The starting design is a 119-residue nanobody modelled against a 3'-5' exonuclease domain-containing protein from Liliopsida, possibly a single domain of it. It rests across target helices and neighboring loops. Every structure and binding verdict here is computed rather than measured.

Target sequence: MATDTYVTEVAFGSDVITTTVTSSGAAVDGWLRDVRSAYGPGLVVGLDVEWRPSFRADQNPVALLQLCVDRSCLIFQFLHADFVPASLGRFLANPGDCFVGVGVDKDAERLSDDHGLAVSNTVDLRPLAAERMGRPDLRQAGLQAVVRAVLGADVVKPQRVTMSRWDAYCLSNEQIRYACIDAFVSFQVGWSLLRT

Starting nanobody: QVQLQESGGGLVQSGGSLRLSCAASRNISSFLAMGWYRQAPGNQRELVASILRSGYAIYVDSVKGRFTISRDIAENTVYLQMNSLNPEDTAVYYCKGESFGSISGGDYWGKGTQVTVSS

Co-folded model of the target and the binder:
Amino acid sequence: MATDTYVTEVAFGSDVITTTVTSSGAAVDGWLRDVRSAYGPGLVVGLDVEWRPSFRADQNPVALLQLCVDRSCLIFQFLHADFVPASLGRFLANPGDCFVGVGVDKDAERLSDDHGLAVSNTVDLRPLAAERMGRPDLRQAGLQAVVRAVLGADVVKPQRVTMSRWDAYCLSNEQIRYACIDAFVSFQVGWSLLRT
Amino acid sequence: QVQLQESGGGLVQSGGSLRLSCAASRNISSFLAMGWYRQAPGNQRELVASILRSGYAIYVDSVKGRFTISRDIAENTVYLQMNSLNPEDTAVYYCKGESFGSISGGDYWGKGTQVTVSS
Repeated sequence: MATDTYVTEVAFGSDVITTTVTSSGAAVDGWLRDVRSAYGPGLVVGLDVEWRPSFRADQNPVALLQLCVDRSCLIFQFLHADFVPASLGRFLANPGDCFVGVGVDKDAERLSDDHGLAVSNTVDLRPLAAERMGRPDLRQAGLQAVVRAVLGADVVKPQRVTMSRWDAYCLSNEQIRYACIDAFVSFQVGWSLLRT
Repeated sequence: QVQLQESGGGLVQSGGSLRLSCAASRNISSFLAMGWYRQAPGNQRELVASILRSGYAIYVDSVKGRFTISRDIAENTVYLQMNSLNPEDTAVYYCKGESFGSISGGDYWGKGTQVTVSS
């Protein structure tokens, strides 16, 4: 009644991502513990956020946090959560892990402003890809262009999903797929570039 | 289990060429990247060239214009064409396949092949 947890599989190309969608602080704590146990320290983590678009000067608060390691993705619904676990704060603030995404510094700023969560070590994929591939055009590219350049994959971003109600209690399958894939491809790009 | 097998090393005179091959026991498109590394005696293993999943090649400055990494997905093989070799290129060359996550190791290495460039 108060919270919900849903586990589903999201397909992207030949990859299948086990995706945990939850508003339960306890479920977030469990997910983080499992990831740390399975993968150890020194993670590369795909990070993305979603919020309901606003026409006003003030933005709606961040509604979703997505974290992806390997083929495991968490989608945490802040605005319907019973609590934000202290383990999430410790996880994001761990300087031993690297949080990657396109515009990830702005996402970290939003997490701090809206939910009091600090992300200690972020790496924006745009300048990283531009430098590692000798492609200055990637410094200002969107996620789709970076993913195409590094992975040879296409990410579809329909406006009806990107402009959707991310603060909804029940996320649609399209919203879950979109949110998962953005974090997953951020993980894959970051992993590929940081190791070369 | 994944195995990587390098071949094509040997002794060559300065200015010469060699082509290294790395045969993989599984589909090489399943890796996020594949690459060649080298290690001279007393030094750390260093990147030489990498080929990303998209097919894009990355080179260290010291080999740009002289070395070419390529792959044949149908043959599960990655190549390193080495031209204009000089004695500083002398090293054991290792093939690497890069995968996901830190817990699995994420990486697969070949046993290495010796390249010796004489003056």

Numbering runs sequentially along each chain, not by an antibody scheme. Of the nanobody's three binding loops, CDR1 sets L32 against target Q188 and W191. In CDR2, L52 touches target M133 and V150, R53 forms a salt bridge with target D15, and S54 and Y56 hydrogen-bond to the target's backbone. In CDR3, F100 lies against target D70, R71, F187 and Q188, and I103 against target A38. The binder's D107 pairs with target R195, which also has the binder's positively charged K96 close by.

## R53L and K96A

Is the binder weaker or stronger with R53L and K96A?

Prediction: Weaker.

Alanine at 96 removes a positive charge near target R195, but leucine at 53 cannot keep the salt bridge to target D15. That loss may outweigh any relief, though the variant cannot be placed reliably enough to tell.

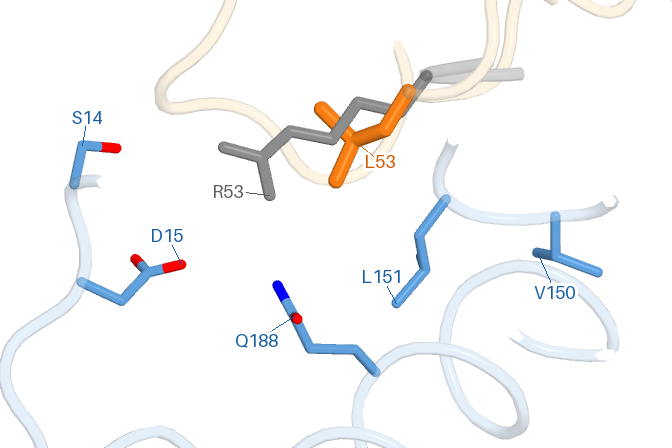
R53L near target D15 and L151, with the old side chain gray, the new one orange and target residues blue. Each close-up shows one of several predicted models, with close polar atoms joined by dashes; the text counts only contacts that most of the models share.

## G101R and G106T

Does binding get worse or better with G101R and G106T?

Prediction: Worse, most likely.

Both CDR3 glycines graze target W191, and G101 also brushes target Y39 and F187. Glycine permits tight turns, so added side chains may distort the loop. No dependable model shows the new contacts.

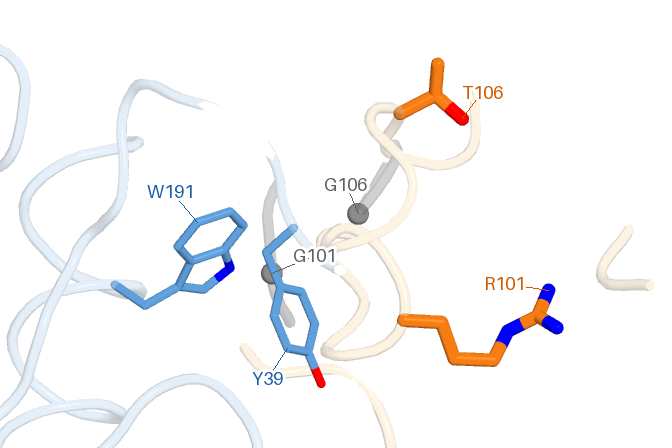
G101R and G106T laid onto the earlier design's pose, beside target Y39 and W191.

## S54T and I103P

Do S54T and I103P strengthen the binder's hold?

Prediction: No, binding gets weaker.

The binder's S54 hydrogen-bonds to the backbone of target A149 and V150, where threonine's extra methyl might crowd it. Proline replaces the isoleucine touching target A38 and restricts CDR3's backbone. Either could contribute, and the variant's placement is uncertain.

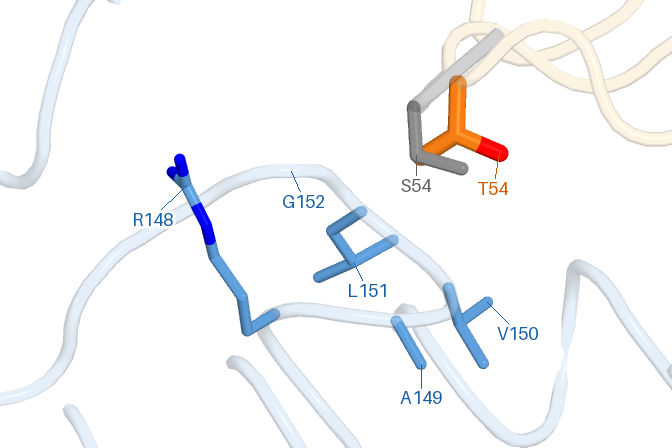
S54T beside target A149, V150 and L151.

## R53Y and D107R

Would R53Y and D107R hurt how the binder sticks?

Prediction: Yes, they are expected to hurt.

The changes remove the partners of target D15 and R195, and arginine at 107 could repel the latter. Losing these salt bridges is a plausible cause, although no clear binding arrangement emerges.

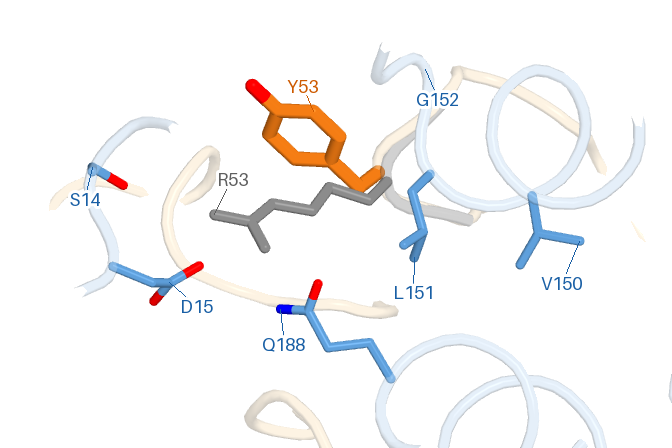
R53Y laid onto the earlier design's pose, near target D15 and L151.

## F100L and S102M

With F100L and S102M, would you call the binder stronger or weaker?

Prediction: Stronger.

In CDR3, S102 only skims target Y39. Methionine, longer and nonpolar, nestles against target Y39, L43, F187 and W191 and adds a backbone hydrogen bond with target D70. Leucine at 100 trades phenylalanine's packing for backbone hydrogen bonds with target Q188 and W191. Elsewhere, binder Y56, I58 and S99 gain contacts with target R135, M133 and R195, respectively.

Covering the aromatic patch probably helps, though neither change is tested alone. Both carry forward, and this variant replaces the start as the best design so far.

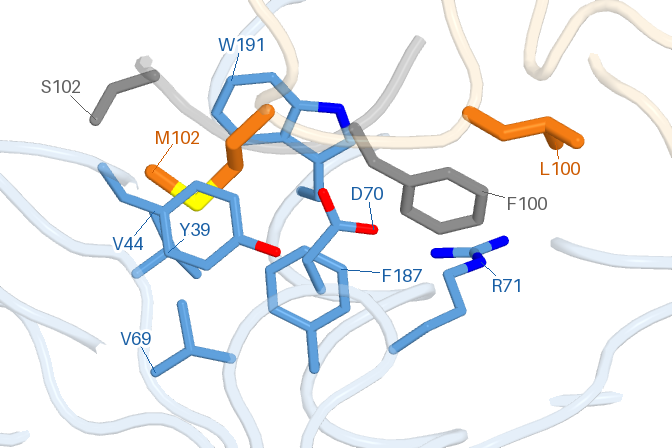
F100L and S102M among target Y39, D70, R71, F187 and W191.

## S54A and S99T

Weaker or stronger: the binder with S54A and S99T?

Prediction: Much weaker.

Alanine at 54 lacks the hydroxyl that bonds to the backbone of target A149. Threonine adds a branch at 99, where the binder makes backbone hydrogen bonds with target W191 and R195. Either site could be disturbed, but the modelled complex is too uncertain to show how.

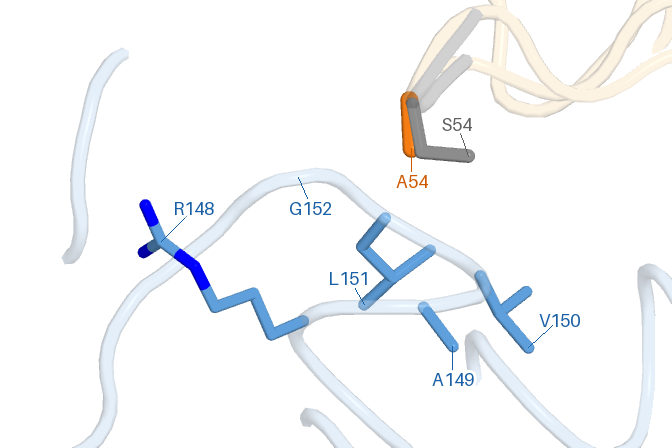
S54A beside target A149, V150 and L151.

## G101V and M102L

Can you tell whether G101V and M102L make binding worse or better?

Prediction: Far worse, most likely.

Leucine is nonpolar like methionine but shorter and branched, so it may fit poorly among target Y39, F187 and W191. Valine may strain the turn where G101 brushes target D70 and R71. Without a trustworthy placement, both remain guesses.

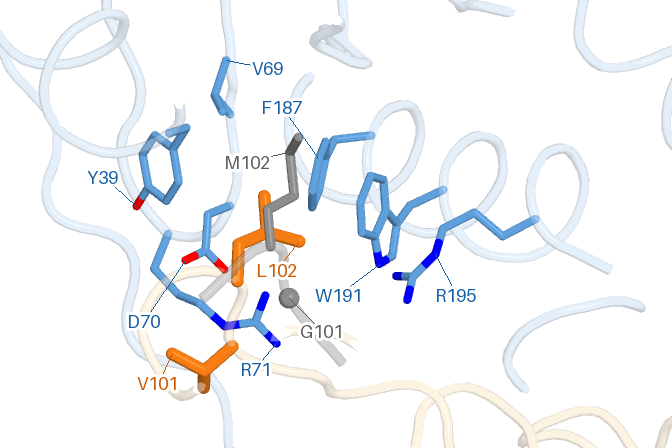
G101V and M102L near target Y39, D70, F187 and W191.

## S54P and Y56L

Do S54P and Y56L tighten the grip on the target?

Prediction: No, binding gets much weaker.

These CDR2 changes remove the hydroxyls that bond to the backbone of target A149 and M133, along with the ring resting on target M133 and R135. Proline also constrains the loop. Such losses could explain why the model finds no convincing fit.

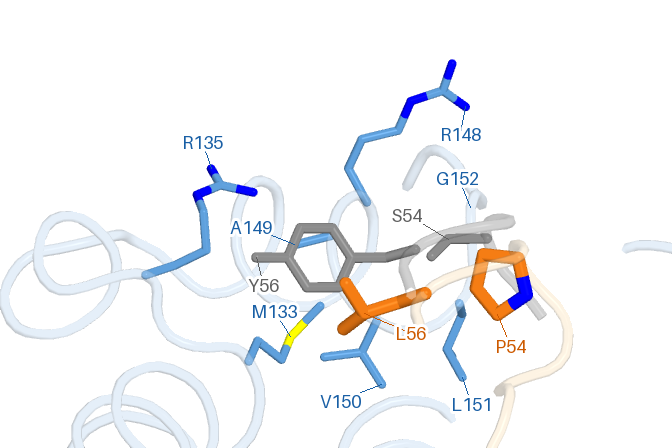
S54P and Y56L near target M133, R135, A149 and V150.

## L32Y and S54M

Would L32Y and S54M harm binding?

Prediction: Yes, substantially.

Tyrosine puts a large, rigid ring where L32 meets target Q188, W191 and S192. Methionine puts a long chain without a hydroxyl where S54 hugs the target's backbone. Crowding is plausible at either site, but the new contacts are unresolved.

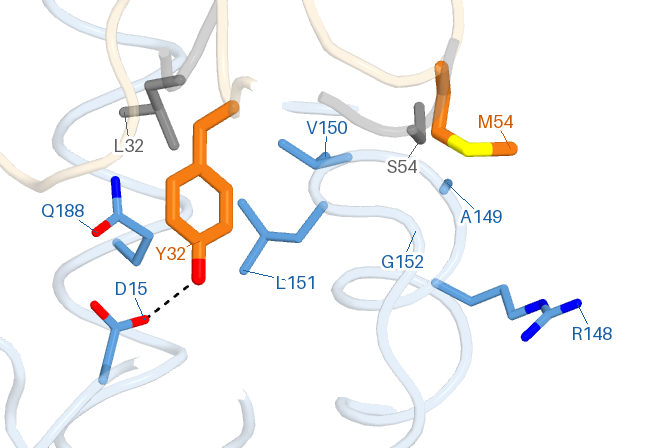
L32Y and S54M near target A149, V150, L151 and Q188.

## S99T

If S99T alone is made, is the result a stronger or weaker binder?

Prediction: Much weaker.

Threonine keeps the backbone hydrogen bond with target W191 but loses the one with target R195. Binder L100 gains packing on target R71, F184 and F187 while losing its bond to target Q188. Binder L32 and I58 slip off target S192 and M133, respectively.

One added methyl appears to shift the wider interface. It could also account for the earlier result with S54A, so that variant says little about alanine.

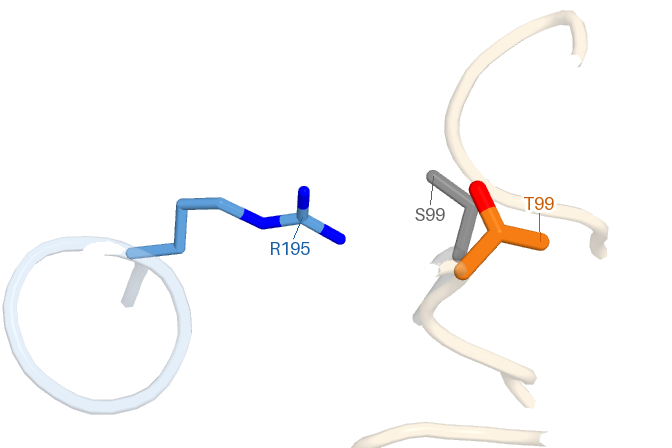
S99T beside target R195.

## L32Y and D107Y

Is the binder with L32Y and D107Y weaker or stronger?

Prediction: Far weaker.

Tyrosine at 107 gives up the salt bridge with target R195, while tyrosine at 32 again adds bulk near target Q188 and W191. No reliable complex results. Suspicion falls on L32Y, but it is never tested alone.

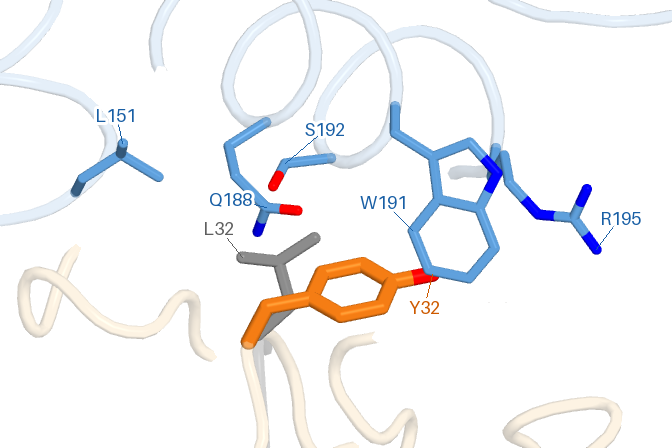
L32Y near target Q188, W191 and S192.

## E98L and I103A

Does binding become worse or better with E98L and I103A?

Prediction: Better, most likely.

In CDR3, E98 hardly reaches target S192, R195 and T196, whereas leucine settles onto target W191, S192 and R195. This helix face may suit a nonpolar partner, since even arginine has a hydrocarbon stem. Alanine at 103 exchanges a faint contact with target D70 for packing on target Y39.

Binder K96 gains a hydrogen bond to the backbone of target R195, and L100 meets target R71. Binder L32, S99 and L100 lose contacts with target S192, R195 and Q188, respectively. Both changes carry forward, with the credit undivided.

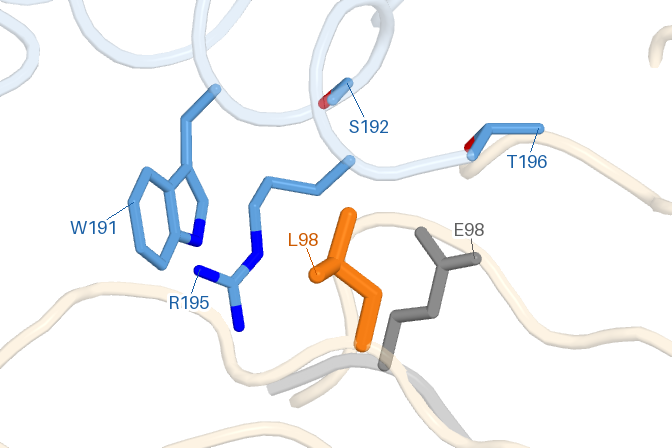
E98L beside target W191, S192, R195 and T196.

## L32M

Does L32M strengthen how the binder holds on?

Prediction: Yes, it strengthens binding.

In the best design so far, L32 leans on target W191, while methionine lies against target Q188 instead. Its flexible, unbranched chain may fit this helix better, though the swapped contact alone does not explain the gain. L32M is kept.

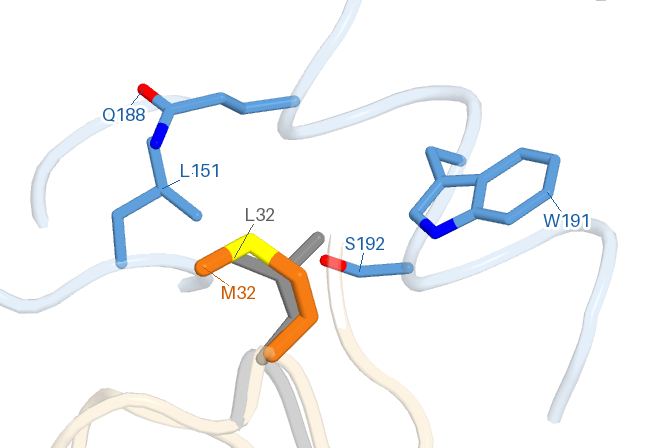
L32M near target L151, Q188 and W191.

## Y56R

Would Y56R hurt the binder's attachment?

Prediction: Yes, it should hurt a great deal.

The binder's Y56 covers target M133 and R135 and hydrogen-bonds to the backbone of the former. Arginine removes the ring and brings a positive charge toward target R135. Lost packing and repulsion are likely reasons, although the variant has no well-defined position.

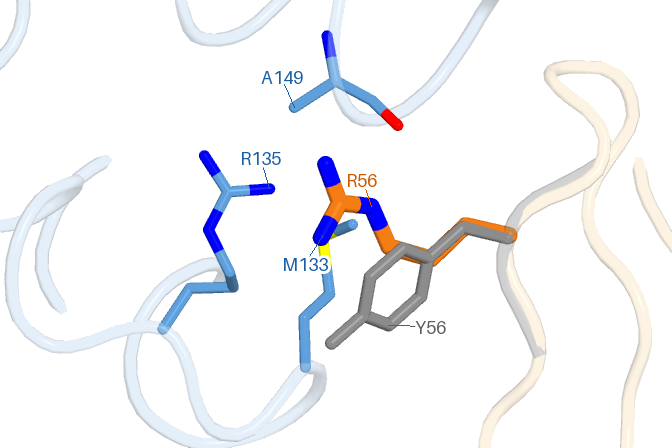
Y56R laid onto the earlier design's pose, near target M133 and R135.

## R53L and G101I

Would you expect a stronger or weaker binder from R53L and G101I?

Prediction: Weaker.

Leucine at 53 touches target L151 but forfeits the salt bridge with target D15. By now G101 makes a backbone hydrogen bond with target D70, whereas isoleucine only grazes target D70 and R71. Binder M102 gains packing on target D70, but the new contacts apparently do not repay the lost polar ones.

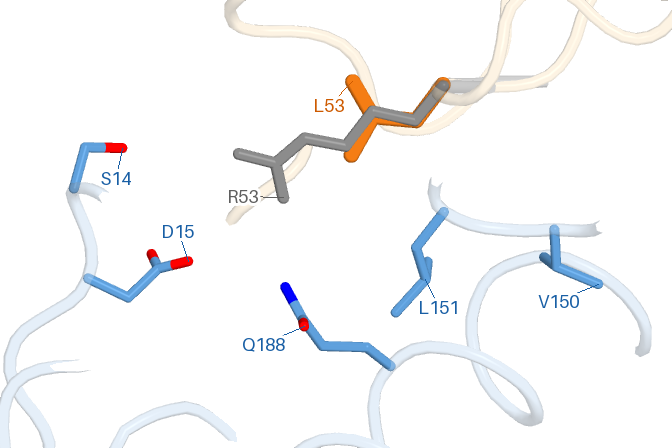
R53L near target D15, V150 and L151.

## L52F and D107E

Weaker or stronger: the variant with L52F and D107E?

Prediction: Stronger.

Phenylalanine at CDR2 position 52 keeps leucine's contacts with target M133 and V150 and extends to target S192, L193 and T196. Glutamate at 107 stays negative, but the salt bridge with target R195 fades to a slight touch. The ring's broader packing is the likelier source of the gain, though no variant isolates it. Both changes are kept.

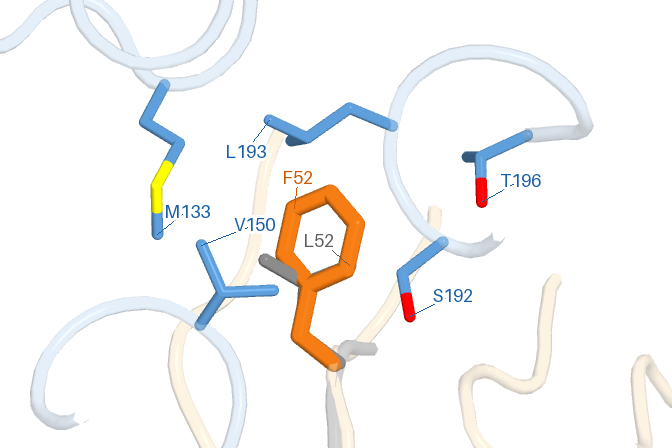
L52F among target M133, V150, S192, L193 and T196.

## I58K and E107Q

Do I58K and E107Q make binding worse or better?

Prediction: Worse, most likely.

In CDR2, I58 has a nonpolar partner in target M133, while lysine lies against target R132, a like charge. Glutamine at 107 still only brushes target R195 but lacks the complementary charge. Either change could be responsible, and neither is kept.

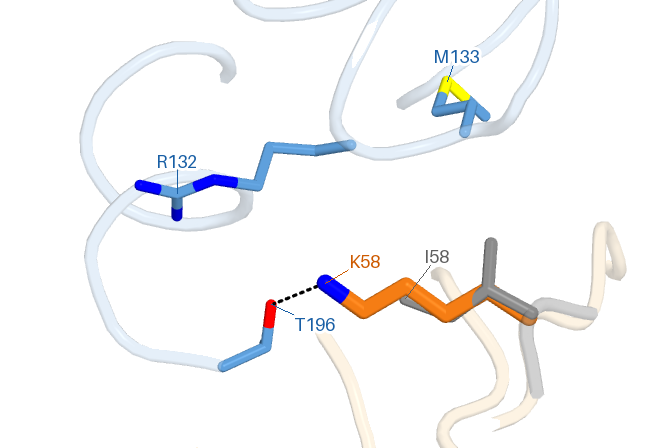
I58K near target R132, M133 and T196.

## The resulting design

The best design overall carries L32M, L52F, E98L, F100L, S102M, I103A and D107E. It is predicted to bind far better than the start, with a confidently modelled interface.

Final nanobody: QVQLQESGGGLVQSGGSLRLSCAASRNISSFMAMGWYRQAPGNQRELVASIFRSGYAIYVDSVKGRFTISRDIAENTVYLQMNSLNPEDTAVYYCKGLSLGMASGGEYWGKGTQVTVSS

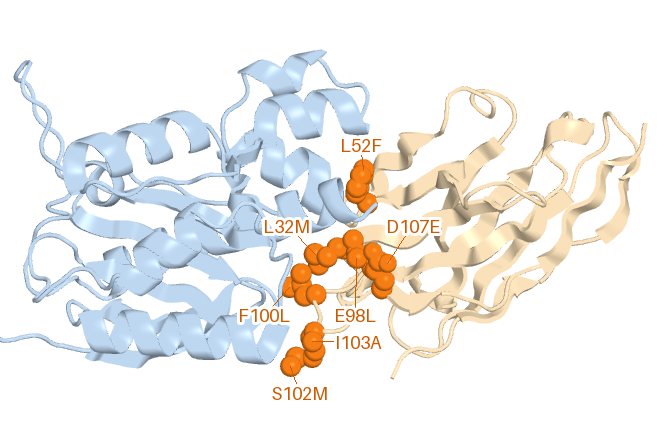
The whole final complex, with the target pale blue, the binder pale orange and side chains that differ from the start as orange spheres.

## What this target wants

The predictions favor well-fitted nonpolar side chains against the target's helices. Binder F52 spans target M133, V150 and L193, with I58 also on target M133. Binder M32, L98 and L100 line the target helix running through F184, Q188, W191 and R195. Methionine at 102 and alanine at 103 each arrive in a favorable pair, although neither is among the final model's main contacts.

They also favor keeping the hydrogen bonds to the target's backbone: a small serine at binder position 54, tyrosine at 56 and lysine at 96. Serine at 99 supports a backbone bond with target W191.

The clearest changes to avoid are S99T and Y56R, each predicted to weaken binding greatly on its own. Paired changes argue more tentatively against replacing the binder's R53, S54 or G101, placing tyrosine at 32 or lysine at 58, and giving up the negative charge at 107.